Side-chain changes in a minibinder against a bacterial DUF3368 protein

The target was a bacterial protein containing a DUF3368 domain. Its site was a mixed surface of helices and loops, with acidic, basic and hydrophobic side chains close together. All structures and binding effects described here were computed, and however plausible, they remain unmeasured predictions.

Target sequence: MAELSTPPPVIDTSPLIFLTTANYLHLLQTLYPKVLVPQMVATEIEQYGEADPTFQAVQAVDWLIETEISSISKAVQDFNLDPGESAVLTWAKQHPGTEAILDDLAGRRCAKRLGIPVRGTLGLVLAAKQRGHLPAARPVIADLKQAGMYLSDRVIDQALALVGE

Starting binder, 81 residues: LRELTPEEREEDRLRNARELSRKLQEYVAERTKEIKKKLAEASKSEKAFKEFIQAVLNFPIRAKLMIKQITNILEGQDNPF

Co-folded model of the target and the binder:
């Protein structure tokens, strides 16, 4: 296992919202010993309010580690991303090999352009299934849709085919 | 599952964007109704006032996420996970 030699991933707001709303935040820990949350992402979640389930769930675990970025990388600034996505991608650029966990198309395009490995919320579910941490991906995907994540039938079929479902 | 043509993919995108837009409209209508109700109660206690303020502050944050998903659909997001 190369866990100790692999930098922890850095995560955006959207995957945290969808995983907590669907009650699958713990899937992150089945894949990673710890996950980095940029201060800008933590600030976005805080704006939901202290009664919000996402804020409460994120505060309840000790394996989500807040991190700071001193400034947004110039290369990332050119993509006009939200502050959280910009922080995620700046961190990943500064720490080669770091996987960015984010869903938004603009952020994913930036990651591809800069050679940053990227994974979305659905990708986390598939990885957990492939590692044997889930008996099936299909019910988790249904729960993510109910939590408000848009997933087209085409994308769902592709994902399920990948994991033999 | 058969491969979709480019035209069929475009129609799927438009249909999905219209459905999410409908859900956004329903969300806006429901939150507006909730905010008006909380406003009517806001003068009755500090708790009621704080609930009104929180409802107002939370509204744009959730709407922003829904708008981003609609935008991604219209720009042709294909999600490869």
């Amino acid at each position: 296992m190369a866990e100790l030699s692999t930098p922890p991933p850095v995560i955006d707001t959207s995957p945290l919202i969808f995983l907590t709303t669907a009650n699958y935040l713990h899937l992150l820990q089945t894949l990673y010993p710890k996950v980095l949350v940029p201060q800008m992402v933590a600030t976005e979640i805080e704006q939901y309010g202290e009664a919000d389930p996402t804020f409460q769930a994120v505060q309840a675990v000790d394996w989500l580690i807040e991190t700071e970025i001193s400034s947004i990388s110039k290369a990332v600034q050119d993509f006009n991303l939200d502050p959280g996505e910009s922080a995620v991608l700046t961190w990943a650029k500064q720490h080669p090999g770091t996987e960015a966990i984010l869903d938004d198309l603009a952020g994913r395009r930036c990651a591809k352009r800069l050679g940053i490995p990227v994974r979305g919320t659905l990708g986390l579910v598939l990885a957990a299934k492939q590692r044997g941490h889930l008996p099936a991906a299909r019910p988790v995907i249904a729960d993510l849709k109910q939590a408000g994540m848009y997933l087209s039938d085409r994308v769902i079929d592709q994902a399920l085919a990948l994991v033999g479902e | 599952l058969r491969e979709l043509t480019p035209e069929e993919r475009e129609e799927d995108r438009l249909r999905n964007a219209r459905e999410l837009s409908r859900k956004l409209q329903e969300y806006v209508a429901e939150r507006t109704k909730e905010i008006k109700k909380k406003l009517a109660e806001a003068s009755k206690s500090e708790k009621a006032f704080k609930e009104f303020i929180q409802a107002v502050l939370n509204f744009p944050i959730r709407a922003k996420l829904m708008i981003k998903q609609i935008t991604n659909i219209l720009e042709g997001q294909d999600n490869p996970f």

The binder met the site mainly through its second helix and C-terminal tail, while its first helix reached the target's Tyr150. Each variant was built on the best design so far, the incumbent, and compared with it.

When Gln54 to Lys and Lys68 to Leu were introduced into the starting binder, predicted binding weakened. Gln54 had only grazed the target, whereas Lys68, also in the second helix, had formed salt bridges with the target's Asp82 and Glu85 and rested against Asp104. Leucine cannot pair with these acids, a likely cost, but the variant could not be placed reliably and neither change was tested alone.

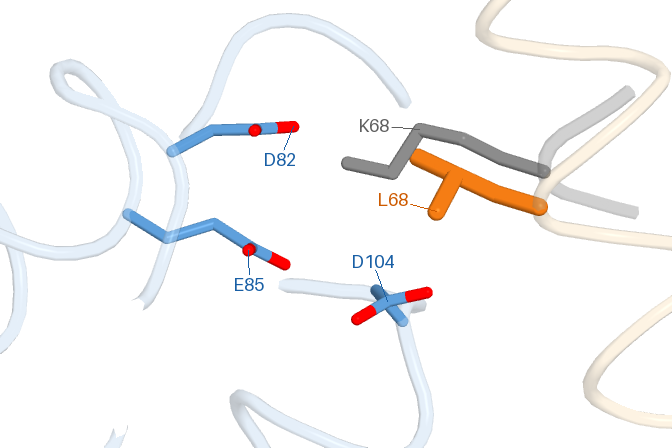
Lys68 to Leu beside the target's Asp82, Glu85 and Asp104, with the old side chain gray, the new one orange and target residues blue. The close-ups each come from a single predicted structure, whose polar contacts are dashed; some don't hold up in repeat predictions, and the text doesn't count them.

The Glu75 to Pro variant was predicted to bind worse. Glu75, near the end of the second helix, had only brushed the target's Leu105 and Arg109, so there was little contact to lose. No dependable model of the complex emerged. Proline lacks a backbone NH and may have distorted the helix where it led into the tail.

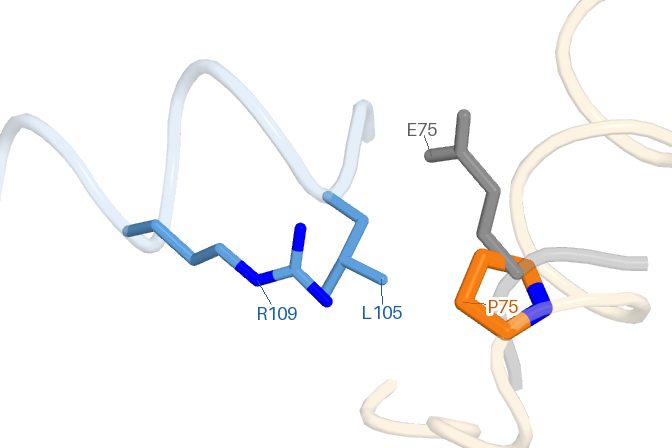
Glu75 to Pro near the target's Leu105 and Arg109.

With Leu4 to Ala and Gln69 to Ile, the binder was expected to bind far less tightly. Leu4, near the N-terminus, had no lasting contact. Gln69 had lain against the target's Tyr150 and hydrogen bonded to the backbone of Gly148 and Tyr150. Isoleucine's side chain cannot make those bonds, so it was the likelier culprit, although the changes came together and the new binding geometry was uncertain.

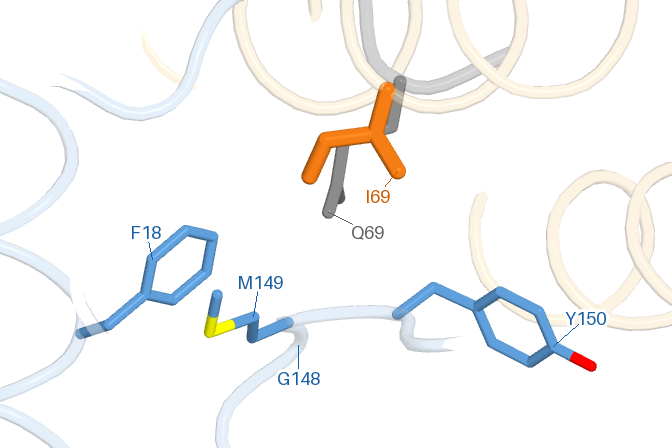
Gln69 to Ile among the target's Phe18, Gly148, Met149 and Tyr150.

As for Gln54 to Asn, Lys64 to Asn and Glu75 to Met, the modelled binding was about the same as the incumbent's. Asn54 settled against the target's Ala51, Asn64 gave up the salt bridge to Asp82, and Met75 skimmed Leu105 and Arg109 as glutamate had. Either these helix positions were tolerant or gains offset losses. The starting binder remained the incumbent.

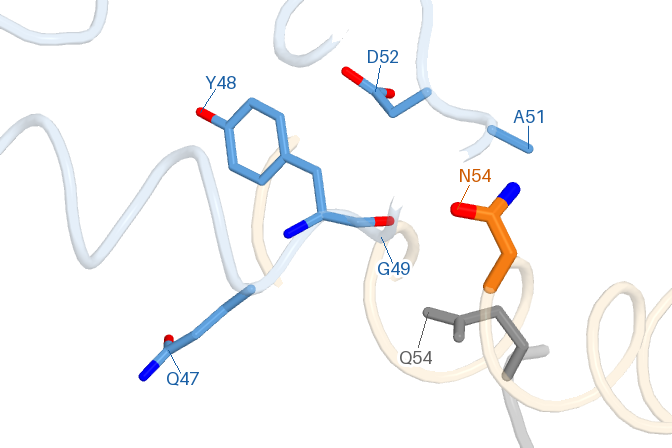
Gln54 to Asn near the target's Gln47, Tyr48, Gly49, Ala51 and Asp52.

When Phe81 to Ile was introduced, predicted binding weakened. This C-terminal residue had nestled among the target's Leu122, Leu126, Val155, Gln158, Ala159 and Leu162, with backbone hydrogen bonds to Gly120 and Gly123. The variant had no trustworthy placement. A smaller, branched side chain probably filled the pocket less well than the flat ring, suggesting that hydrophobicity alone was insufficient.

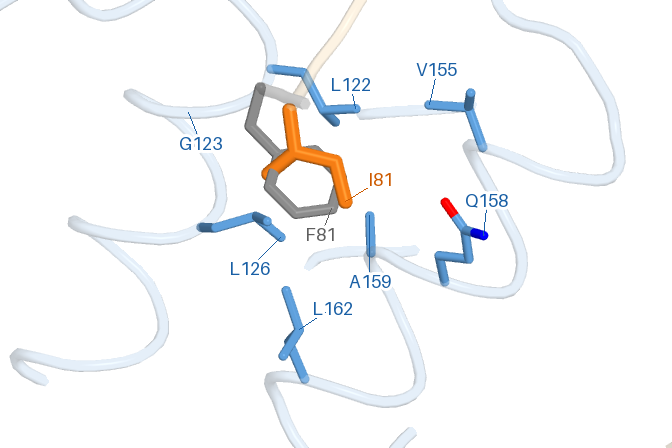
Phe81 to Ile among the target's Leu122, Gly123, Leu126, Val155, Gln158, Ala159 and Leu162.

The Ile73 to Leu variant was predicted to bind better, and it became the incumbent. Both side chains leaned on the target's Tyr150, but hydrogen bonds appeared elsewhere: from the binder's Arg62 and Asn72 to the backbone of Ala147 and Leu105, respectively, and between the backbone of its Glu75 and the target's Arg109. Leucine, which generally suits a helix better, may have let the second helix settle differently.

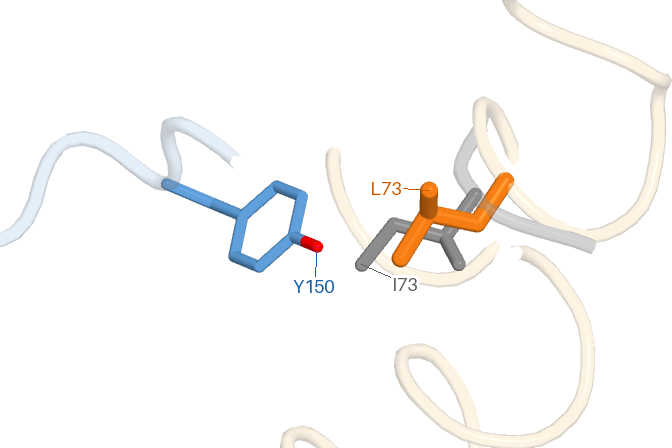
Ile73 to Leu beside the target's Tyr150.

With Ile61 to Ser, Glu75 to Val and Asn79 to Asp, the binder was expected to bind far less tightly. Ile61 had touched the target's Tyr48, the Glu75 backbone had bonded to Arg109, and Asn79 in the tail had no stable partner in this incumbent. Serine offers less packing surface and valine favors helices poorly, but without a credible model of the complex the blame could not be divided.

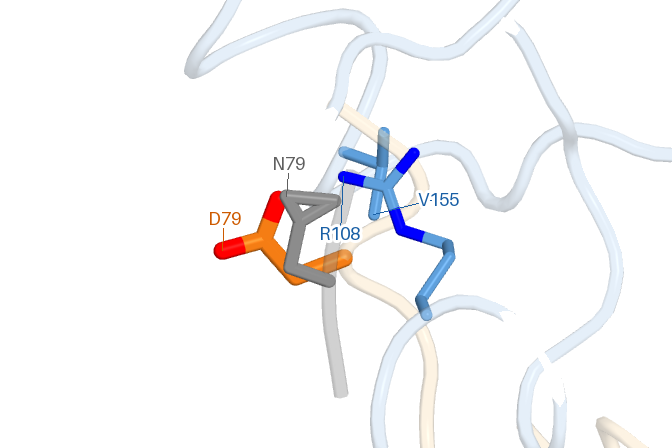
Asn79 to Asp near the target's Arg108 and Val155.

For Arg62 to His, the prediction was looser binding. Arginine had reached from the second helix to hydrogen bond with the backbone of the target's Ala147, while histidine merely grazed Ile17. The shorter side chain apparently could not span the gap.

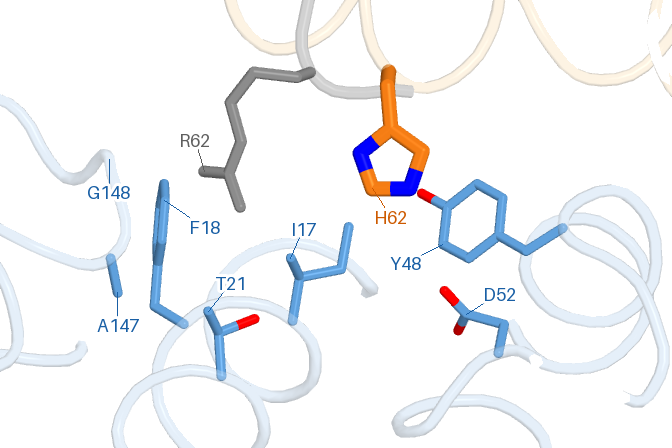
Arg62 to His near the target's Ile17, Phe18, Thr21, Tyr48, Asp52, Ala147 and Gly148.

When Gly76 to Ser was introduced, predicted binding weakened sharply. Gly76 sat just past the second helix and scarcely met the target's Leu105 and Arg109, so its contacts did not explain the loss, and the variant's position on the target was unresolved. Glycine can adopt backbone angles that strain other residues, and the turn into the tail may have needed them.

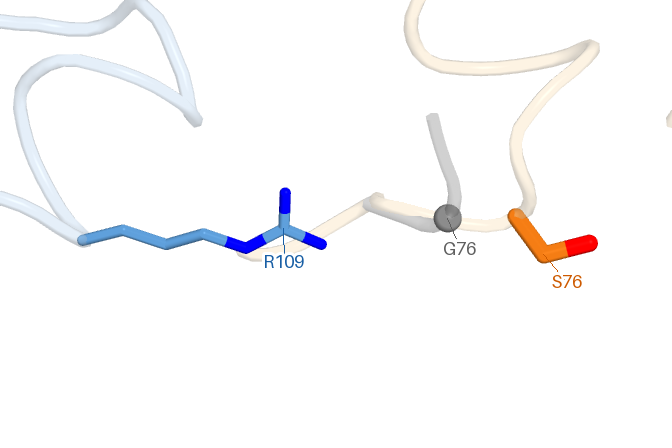
Gly76 to Ser near the target's Arg109.

The variant with Tyr27 to Phe and Ile61 to Lys was predicted to bind better, and both changes were carried forward. Position 27, in the first helix, made no persistent contact either way. Where Ile61 had touched only the target's Tyr48, Lys61 lay along Ile17, Tyr48 and Asp52, formed a salt bridge with Asp52 and hydrogen bonded to Thr54. Lysine seemed to suit this patch by offering a hydrocarbon stem for packing and a charged tip for the polar residues.

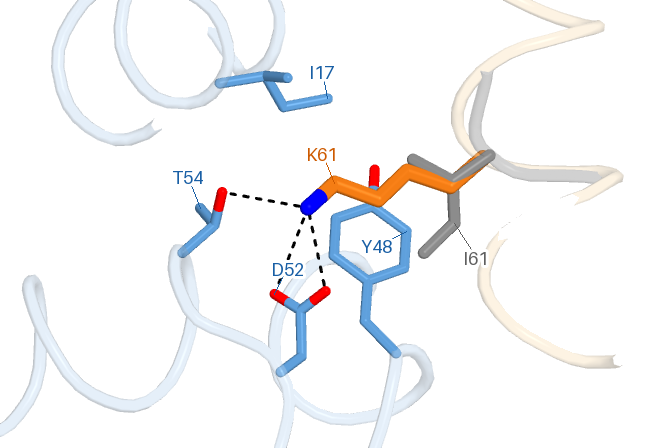
Ile61 to Lys among the target's Ile17, Tyr48, Asp52 and Thr54.

With Lys61 to Ile, the binder was expected to bind far less tightly. Isoleucine rested on the target's Gln47 and Tyr48, and the bonds to Asp52 and Thr54 vanished. The binder's Gln54 also lost its hold on Tyr48 and Ala51, and Asn72 lost its bond to the Leu105 backbone. Because Phe27 stayed in place, this reversal isolated Lys61 and pointed to it as the source of the preceding gain.

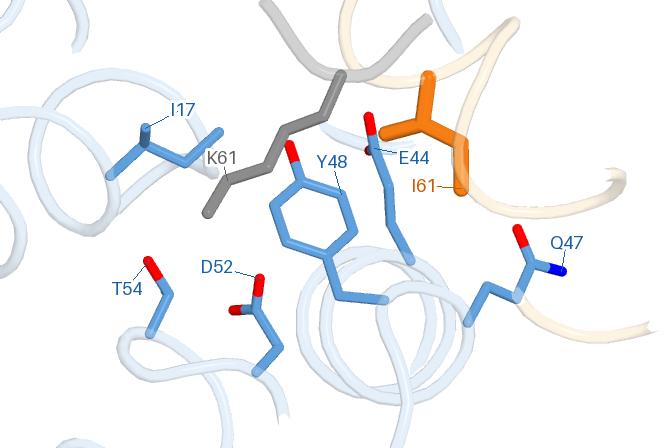
Lys61 to Ile among the target's Ile17, Glu44, Gln47, Tyr48, Asp52 and Thr54.

As for Lys64 to Phe with Gly76 to Arg, predicted binding was much looser. Lys64 had by then been paired with the target's Glu44, and Gly76 had lightly touched Leu105. The complex could not be modelled with confidence. Losing the glycine may have been enough, as it was with serine, though a bulky ring beside an acidic patch could have added to the cost.

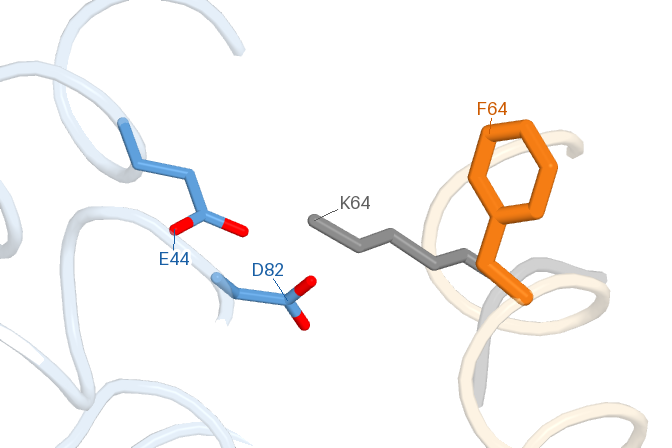
Lys64 to Phe near the target's Glu44 and Asp82.

When Asp12 to Glu, Pro60 to Phe and Leu73 to Ile were introduced, predicted binding improved, and all three entered the incumbent. In the first helix, Glu12 formed a salt bridge with the target's Arg154, which the shorter aspartate had not. Phe60, like proline, stayed clear of the target, but may have made the second helix more regular. Ile73 kept the contact with Tyr150, while the binder's Leu65 lost touch with Ser14. No change could be credited separately, and the gain did not show that isoleucine was preferable at 73.

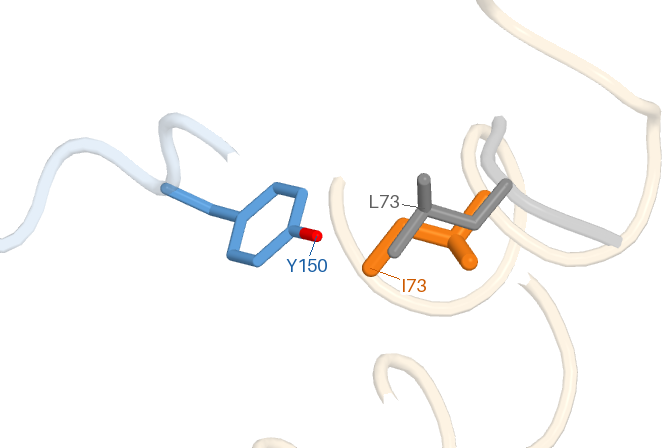
Leu73 to Ile beside the target's Tyr150.

The variant with Lys61 to Val, Asn72 to Asp and Ile73 to Arg was predicted to bind worse. Val61 kept only the contact with the target's Tyr48. Asp72 bonded to the Leu105 backbone but put a negative charge beside Asp104, formerly the asparagine's hydrogen-bond partner. Arg73 still lay against Tyr150 and added a bond to its backbone, and the binder's Arg62 gained bonds to Thr21 and Ala147. These additions apparently did not offset the missing lysine and the charge repulsion.

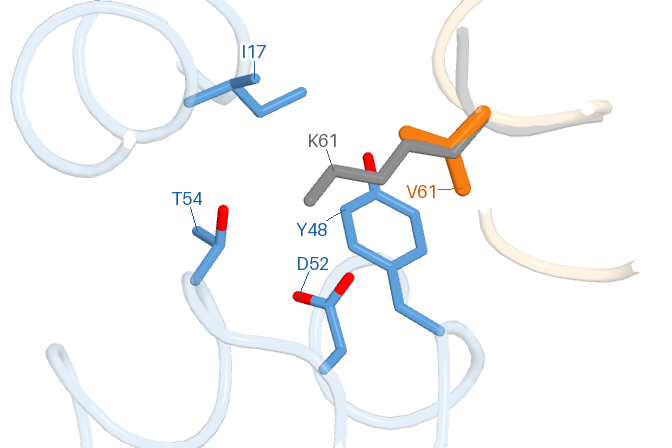
Lys61 to Val among the target's Ile17, Tyr48, Asp52 and Thr54.

With Leu1 to Ala, the binder was expected to bind about as tightly, and the incumbent stayed. The N-terminal leucine's contact with the target's Asp157 disappeared, while the binder's Phe81 gained one with Val155. A hydrophobic touch on an acid from a loose chain end was probably worth little.

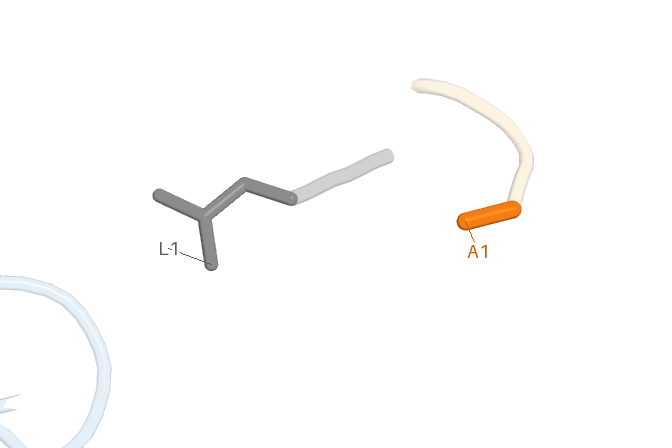
Leu1 to Ala, with the old binder laid onto the new pose and no target residue close enough to be drawn.

For Glu12 to Gln with Gly76 to Val, the prediction was far looser binding. Neutral Gln12 lost the salt bridge to the target's Arg154 and only skimmed Ser152, and Val76 made no lasting contact. The first helix appeared to shift, with the binder's Glu19 and Lys23 meeting Tyr150 in place of Leu20, and its Leu57 left Tyr48. Either change could have contributed, though every variant lacking Gly76 had fared far worse in the predictions.

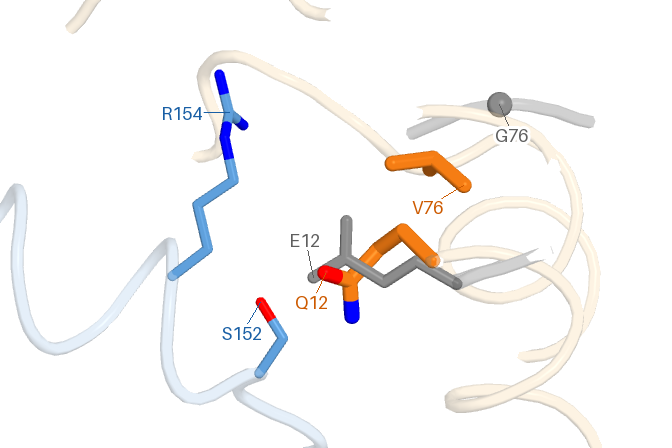
Glu12 to Gln and Gly76 to Val, shown with the target's Ser152 and Arg154.

The best design overall differed from the start by Asp12 to Glu, Tyr27 to Phe, Pro60 to Phe and Ile61 to Lys. It was predicted to bind far better than the starting binder, and its interface was modelled with confidence.

Final binder: LRELTPEEREEERLRNARELSRKLQEFVAERTKEIKKKLAEASKSEKAFKEFIQAVLNFFKRAKLMIKQITNILEGQDNPF

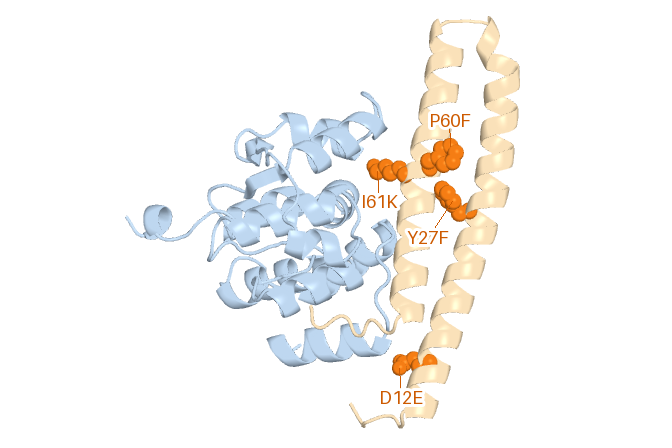
The whole final complex, with the target pale blue, the binder pale orange and the side chains that differ from the start as orange spheres.

For this target, the predictions most clearly favored three binder residues, each tested alone: Lys61, to lie along the target's Ile17 and Tyr48 and reach Asp52 and Thr54; the ring of Phe81, to fill the pocket by Leu122 and Leu126; and Gly76, probably to turn the tail. Arginine also outperformed histidine at 62, although its bond to Ala147 was absent from the final model.

Evidence from combined changes favored Lys68 by the target's Asp82, Gln69 against the backbone of Gly148 and Tyr150, a neutral Asn72 beside Asp104, and Glu12 opposite Arg154. Leucine and isoleucine at 73 both served against Tyr150. Binder positions 1, 54, 64 and 75 appeared to allow some variation. The predictions argued against proline at 75, any of the replacements tried at 76, an acid facing Asp104, and hydrophobic residues in place of the long polar side chains at 61, 68 and 69.